Reshaping a nanobody against a HutD-family protein

The target, a HutD-family protein from Novosphingobium: MEARTGIDDHGQAGACAIVRAAFLRPQPWVNGGGLTRVIVDRPDTLRLSLATISEAGPFSRIPGVARQFALVAGRVDLTGPQPPFPAVLDALAPPLAFAGEVPVDARPIGGPALALNLMVPLGAPPCRMWRQEGGFADSVVAVFACDPVEVDLAGQVIRLDAHDTLLVNAGSVALSGRCLLIGQ

The starting nanobody, numbered sequentially along its chain: QVQLVESGGGLVQAGDSLRLACAASGITISDYTIGWFRQAPGKEREYIARIYDINGGTYYADSVKGRYTISRDNAKNTAYLQMNSLKPEDTANYYCAAFIFSDGISRSGDSLYWGQGTQVTVSS

Every structure and every change in binding here comes from computation, not experiment.

Round 1. With Asp103→Gln and Ser106→Asp in CDR3, the nanobody is predicted to bind much more weakly than the starting design, and it has no reliable pose. Asp103 had formed a salt bridge with the target's Arg47 and hydrogen bonds with its Thr36 and Ser49, while the backbone of Ser106 paired with target Pro58. Neutral glutamine cannot form that salt bridge, a plausible cost, though either replacement could be responsible.

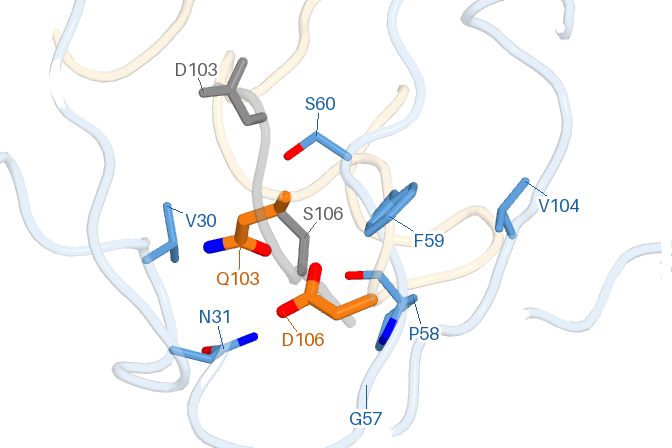
Asp103→Gln and Ser106→Asp laid onto the earlier pose near target Pro58, Phe59 and Ser60, with old side chains gray, new ones orange and target residues blue. Throughout, dashed lines are the polar contacts of just the one model drawn; the text counts only contacts that most of the models share.

Round 2. Tyr52→Val in CDR2 and Ser102→Tyr in CDR3 give a far poorer predicted binder. Tyr52 had rested against target Pro43, and the backbone of Ser102 had hydrogen-bonded to target Ser60. A bulky ring at 102 might crowd the loop, but the model cannot place this variant with confidence, so the cause stays open.

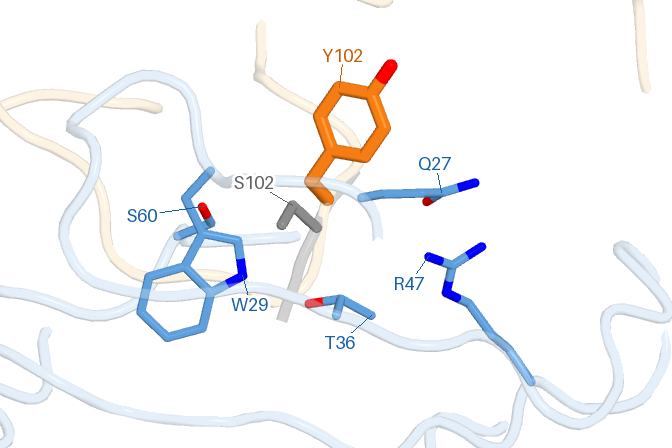
Ser102→Tyr beside target Trp29, Arg47 and Ser60.

Round 3. Predicted binding is weaker with Tyr59→Asn in CDR2 and Gly104→Leu in CDR3, and the pose becomes uncertain. Tyr59 had covered the target's Pro43, Asp44 and Pro121, and Gly104 had made two hydrogen bonds to its Ser60. Glycine allows close approaches and backbone angles that leucine resists, which may matter alongside the lost ring.

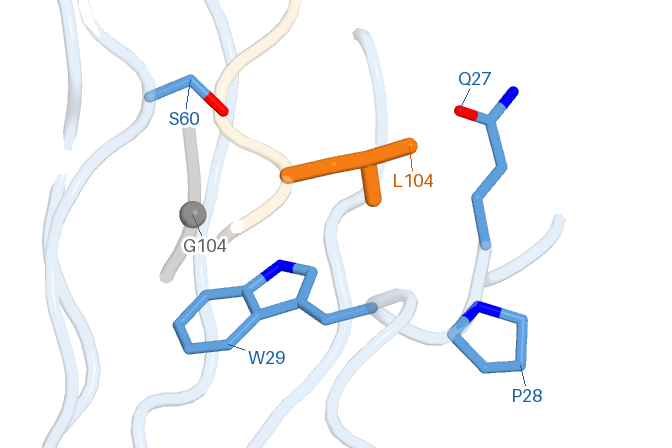
Gly104→Leu near target Trp29 and Ser60.

Round 4. Thr58→Ile in CDR2 and Ser102→His leave predicted binding about the same. Position 58 grazes the target before and after. His102 gives up the backbone hydrogen bond to target Ser60 and only brushes the surface, while binder Asp103 trades its bond to target Thr36 for packing on Ser49 and Met119. The starting design remains the running best.

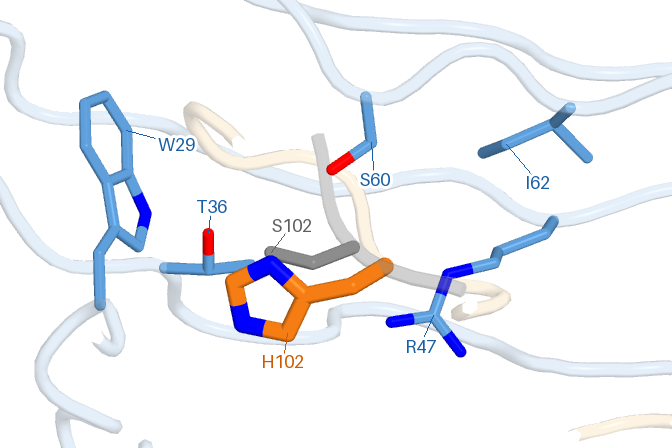
Ser102→His among target Trp29, Ser60 and Ile62.

Round 5. Phe99→Tyr and Ser102→Glu, both in CDR3, make what is expected to be a stronger binder, and both are carried forward. Tyr99 keeps a ring against the target's Ile62 and Pro63. Glu102 loses the bond to target Ser60 and makes only glancing contacts, including Trp29 and Val30. Binder Ile105 gains target Asn31 as binder Tyr59 leaves target Pro121. These small shifts do not clearly explain the gain.

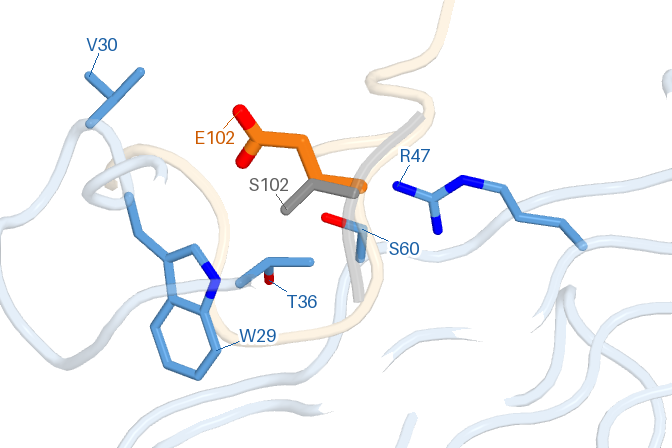
Ser102→Glu near target Trp29, Val30 and Arg47.

Round 6. Making Ile100→Pro and Glu102→Asp in CDR3 yields a poorer predicted binder than the new running best. Proline skims target residues 60 to 62 as isoleucine did, and Asp102 actually gains a hydrogen bond to target Ser60. The contacts therefore don't account for the loss, although proline's rigid backbone could strain the loop.

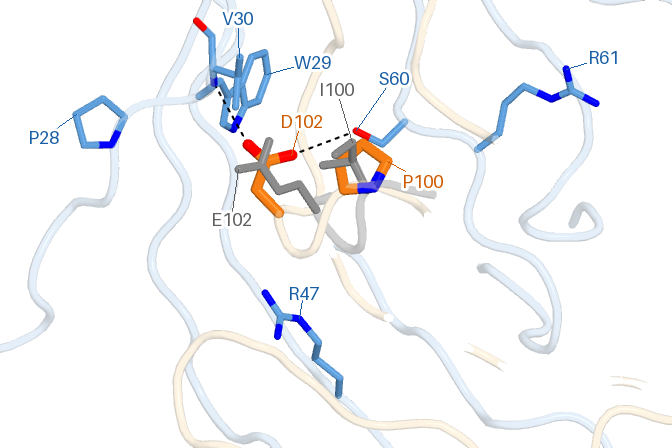
Ile100→Pro and Glu102→Asp near target Trp29, Ser60 and Arg61.

Round 7. The pair Tyr99→Glu and Asp103→Phe is expected to be a much weaker binder, with no trustworthy pose. Both replacements reverse the local chemistry. A charge replaces the ring lying on the target's nonpolar Ile62 and Pro63, and a nonpolar ring replaces the acid paired with its Arg47 and Ser49. Either mismatch might be enough.

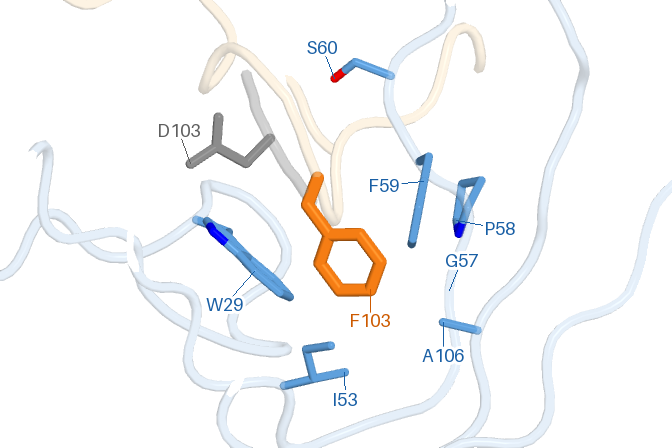
Asp103→Phe with target Trp29, Ile53 and Phe59.

Round 8. With Tyr99→Asn and Ser106→Thr, predicted binding is far weaker, and the model settles on no convincing complex. Small, polar asparagine would cover little of the target's Ile62 and Pro63. Threonine can still offer the backbone that Ser106 used to bond with target Pro58, so suspicion leans toward position 99.

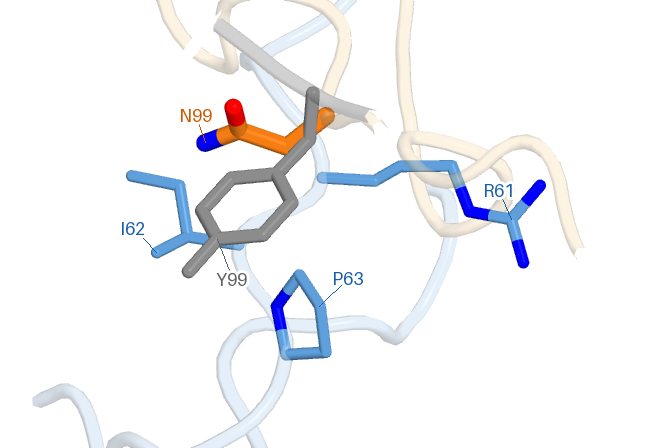
Tyr99→Asn laid onto the earlier pose beside target Arg61, Ile62 and Pro63.

Round 9. Tyr99→Gly together with Phe101→Trp is predicted to bind much more weakly. These CDR3 rings had shared the target's Ile62, with Phe101 also reaching its Arg47 and Val65. Glycine removes one ring, and tryptophan may be too large for the other's space, but the pose is too uncertain to tell which matters.

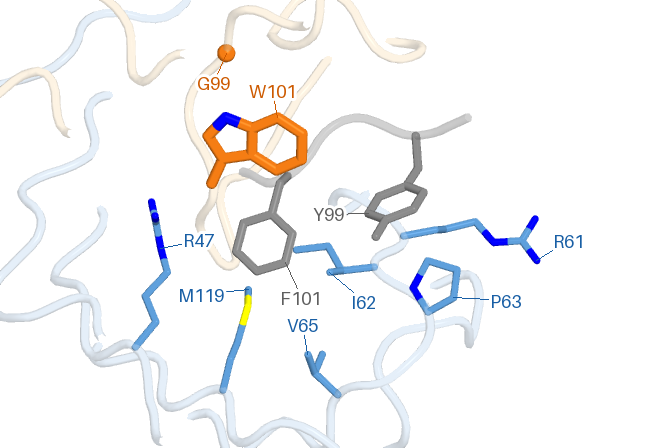
Tyr99→Gly and Phe101→Trp around target Arg47, Ile62, Pro63 and Val65.

Round 10. Ile54→Gly in CDR2 and Ser111→Asn in CDR3 make no real difference to predicted binding, and neither is kept. Position 54 has no lasting target contact either way. Asn111 exchanges serine's hydrogen bond to the backbone of target Arg61 for packing on Ser60, which suggests that bond is replaceable.

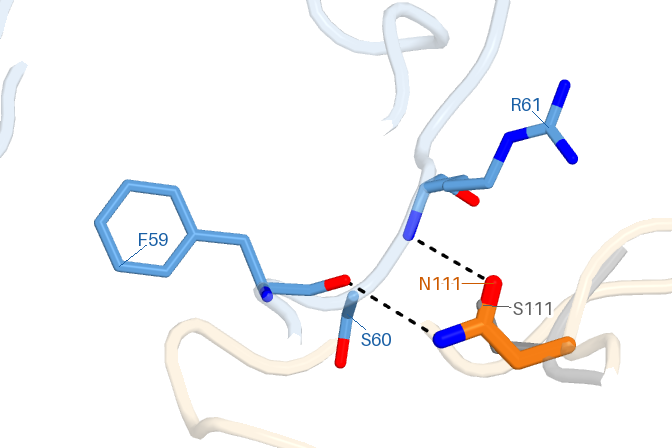
Ser111→Asn next to target Phe59, Ser60 and Arg61.

Round 11. A far poorer predicted binder comes from Tyr59→Trp and Ser106→Lys. Trp59 extends from target Pro43 to Asp44 and Pro121, and Lys106 keeps the backbone bond to target Pro58. Elsewhere, binder Phe37 loses target Gly64 and binder Ile105 loses target Asn31. The larger side chains may shift the fit, but these modest changes hardly explain so large a drop.

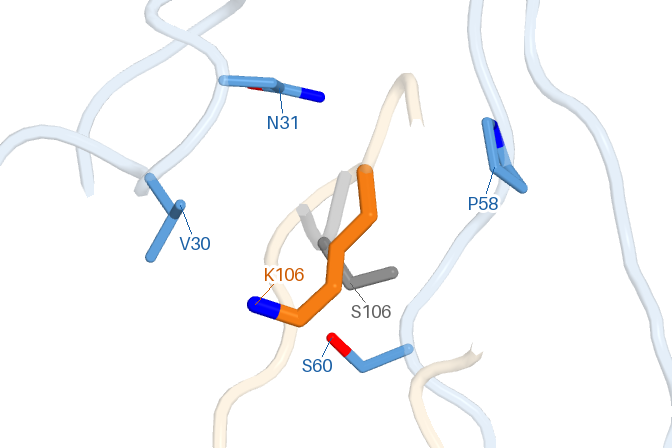
Ser106→Lys near target Val30, Asn31 and Pro58.

Round 12. Tyr99→Val and Ile105→Tyr give much weaker predicted binding and no dependable pose. Ile105, in CDR3, had nestled against the target's Trp29, Asn31, Gly57 and Pro58, where a rigid ring may not fit. Valine is nonpolar but probably too short to replace tyrosine on target Ile62 and Pro63.

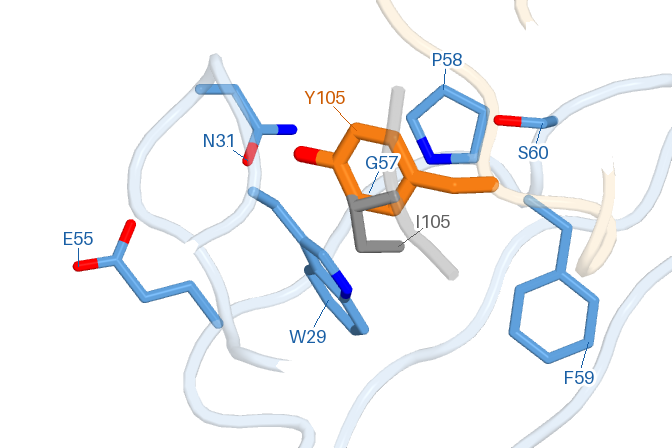
Ile105→Tyr laid onto the earlier pose among target Trp29, Asn31, Gly57 and Pro58.

Round 13. With Tyr52→Asp and Ile105→Met, the design is predicted to bind more tightly and becomes the running best. Tyr52 had been only grazing target Pro43, and Asp52 makes no consistent contact. Met105 keeps the target's Trp29, Gly57 and Pro58, drops Asn31 and adds Ala56 and Phe59. Its flexible, unbranched chain plausibly fills this hollow better, though the two replacements are not tested apart.

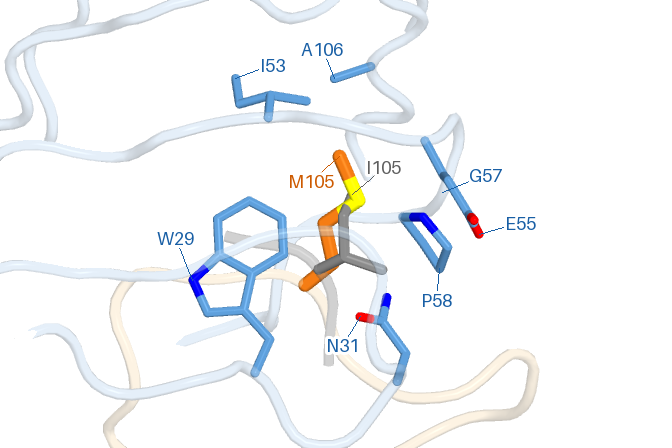
Ile105→Met among target Trp29, Gly57, Pro58 and Ala106.

Round 14. Glu102→Asn and Arg107→Lys in CDR3 are expected to make a weaker binder. Position 102 still touches the target only lightly, and Lys107 lies on target Val30 as arginine did. The clearer losses are indirect: binder Phe101 leaves target Met119, and binder Asp110 loses its salt bridge with target Arg61, perhaps because the loop resettles.

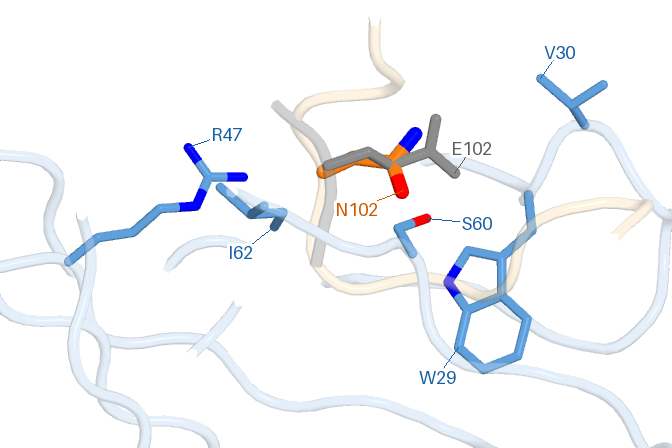
Glu102→Asn near target Arg47, Ser60 and Ile62.

Round 15. Predicted binding is much weaker after Tyr59→Phe and Tyr99→Pro, and the variant cannot be placed reliably. Phenylalanine retains a ring that could rest on target Pro43. Proline both removes the ring from target Ile62 and Pro63 and constrains the base of CDR3, making it the likelier cause.

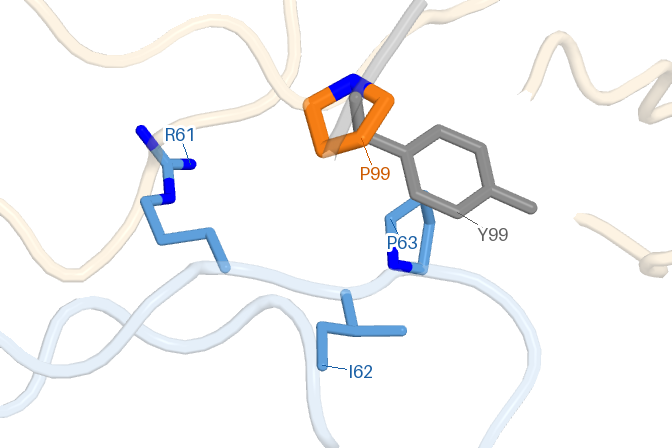
Tyr99→Pro laid onto the earlier pose beside target Arg61, Ile62 and Pro63.

Round 16. Asp103→Glu and Asp110→Thr give an equally good predicted binder, more or less, and the running best stands. Glu103 preserves the salt bridge with target Arg47 and the hydrogen bond to Ser49, but not the bonds to Asn117 and Arg67. Thr110 gives up the salt bridge with target Arg61. Charge appears to matter more than length at 103, and the bridge at 110 looks dispensable.

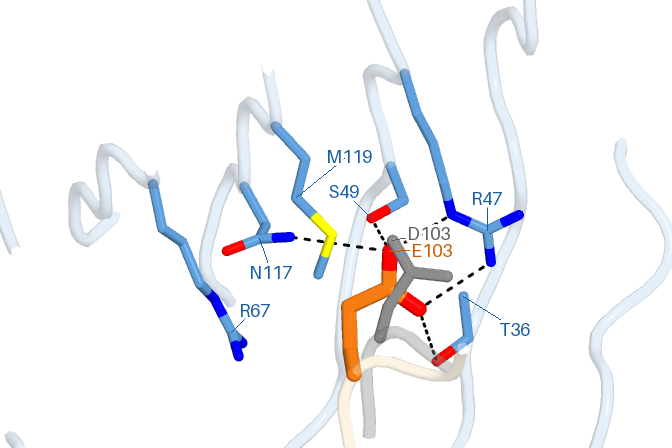
Asp103→Glu among target Arg47, Ser49, Asn117 and Met119.

Round 17. Ala97→Leu and Gly104→Ala, both in CDR3, are predicted to weaken binding greatly, leaving no credible pose. Ala97 had just reached target Pro63, and leucine may crowd the foot of the loop. Even a methyl group at 104 could disturb the hydrogen bonds to target Ser60, though its effect is not isolated.

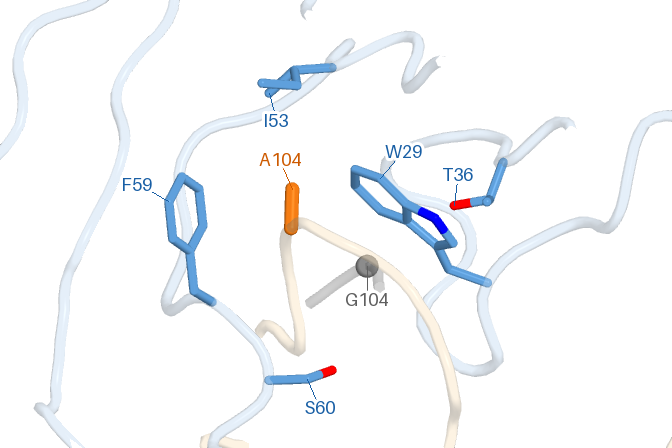
Gly104→Ala near target Trp29, Phe59 and Ser60.

Round 18. Thr58→Ala and Ser106→Thr produce a better predicted binder, and both are kept. Position 58 has no persistent target contact before or after, and Thr106 retains the backbone bond to target Pro58. The contacts do not explain the gain, although branched threonine might steady the loop. Its acceptance here also points to Tyr99→Asn as the trouble in round 8.

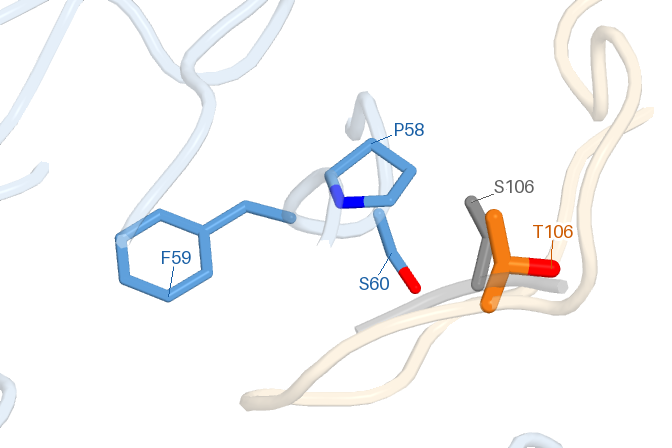
Ser106→Thr beside target Pro58, Phe59 and Ser60.

That design is the overall best. It carries Tyr52→Asp, Thr58→Ala, Phe99→Tyr, Ser102→Glu, Ile105→Met and Ser106→Thr, has a confidently modelled interface, and is predicted to bind far more tightly than the start.

Its sequence: QVQLVESGGGLVQAGDSLRLACAASGITISDYTIGWFRQAPGKEREYIARIDDINGGAYYADSVKGRYTISRDNAKNTAYLQMNSLKPEDTANYYCAAYIFEDGMTRSGDSLYWGQGTQVTVSS

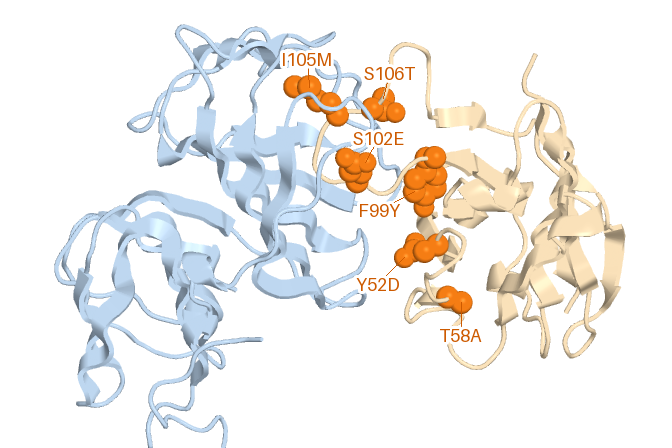
The final complex, with the target pale blue, the binder pale orange and the side chains that differ from the start as orange spheres.

The predictions favor a binder that works mainly through CDR3. They favor an acid at binder position 103, facing Arg47 and Ser49 on the target's strands, and an aromatic ring at 99 over target Ile62 and Pro63, with Phe101 alongside. Glycine at 104 and threonine or serine at 106 suit the backbone pairing with target Ser60 and Pro58. Between them, a flexible nonpolar methionine at 105 fits against target Trp29 and residues 56 to 59. Glutamate at 102 accompanies the best designs despite little direct contact.

Around this core, binder Phe37, Tyr47, Leu112 and Trp114 cover the target's Pro63 and Gly64, and binder Tyr59 rests on target Pro43. Framework Arg45 and Lys65 form salt bridges with target Glu101 and Asp44, though neither is tested.

Since replacements come in pairs, the warnings are inferences. The predictions argue against removing the charge at binder position 103 or the ring at 99, adding any side chain at 104, and placing a charge at 106 or a larger ring at 101 or 105.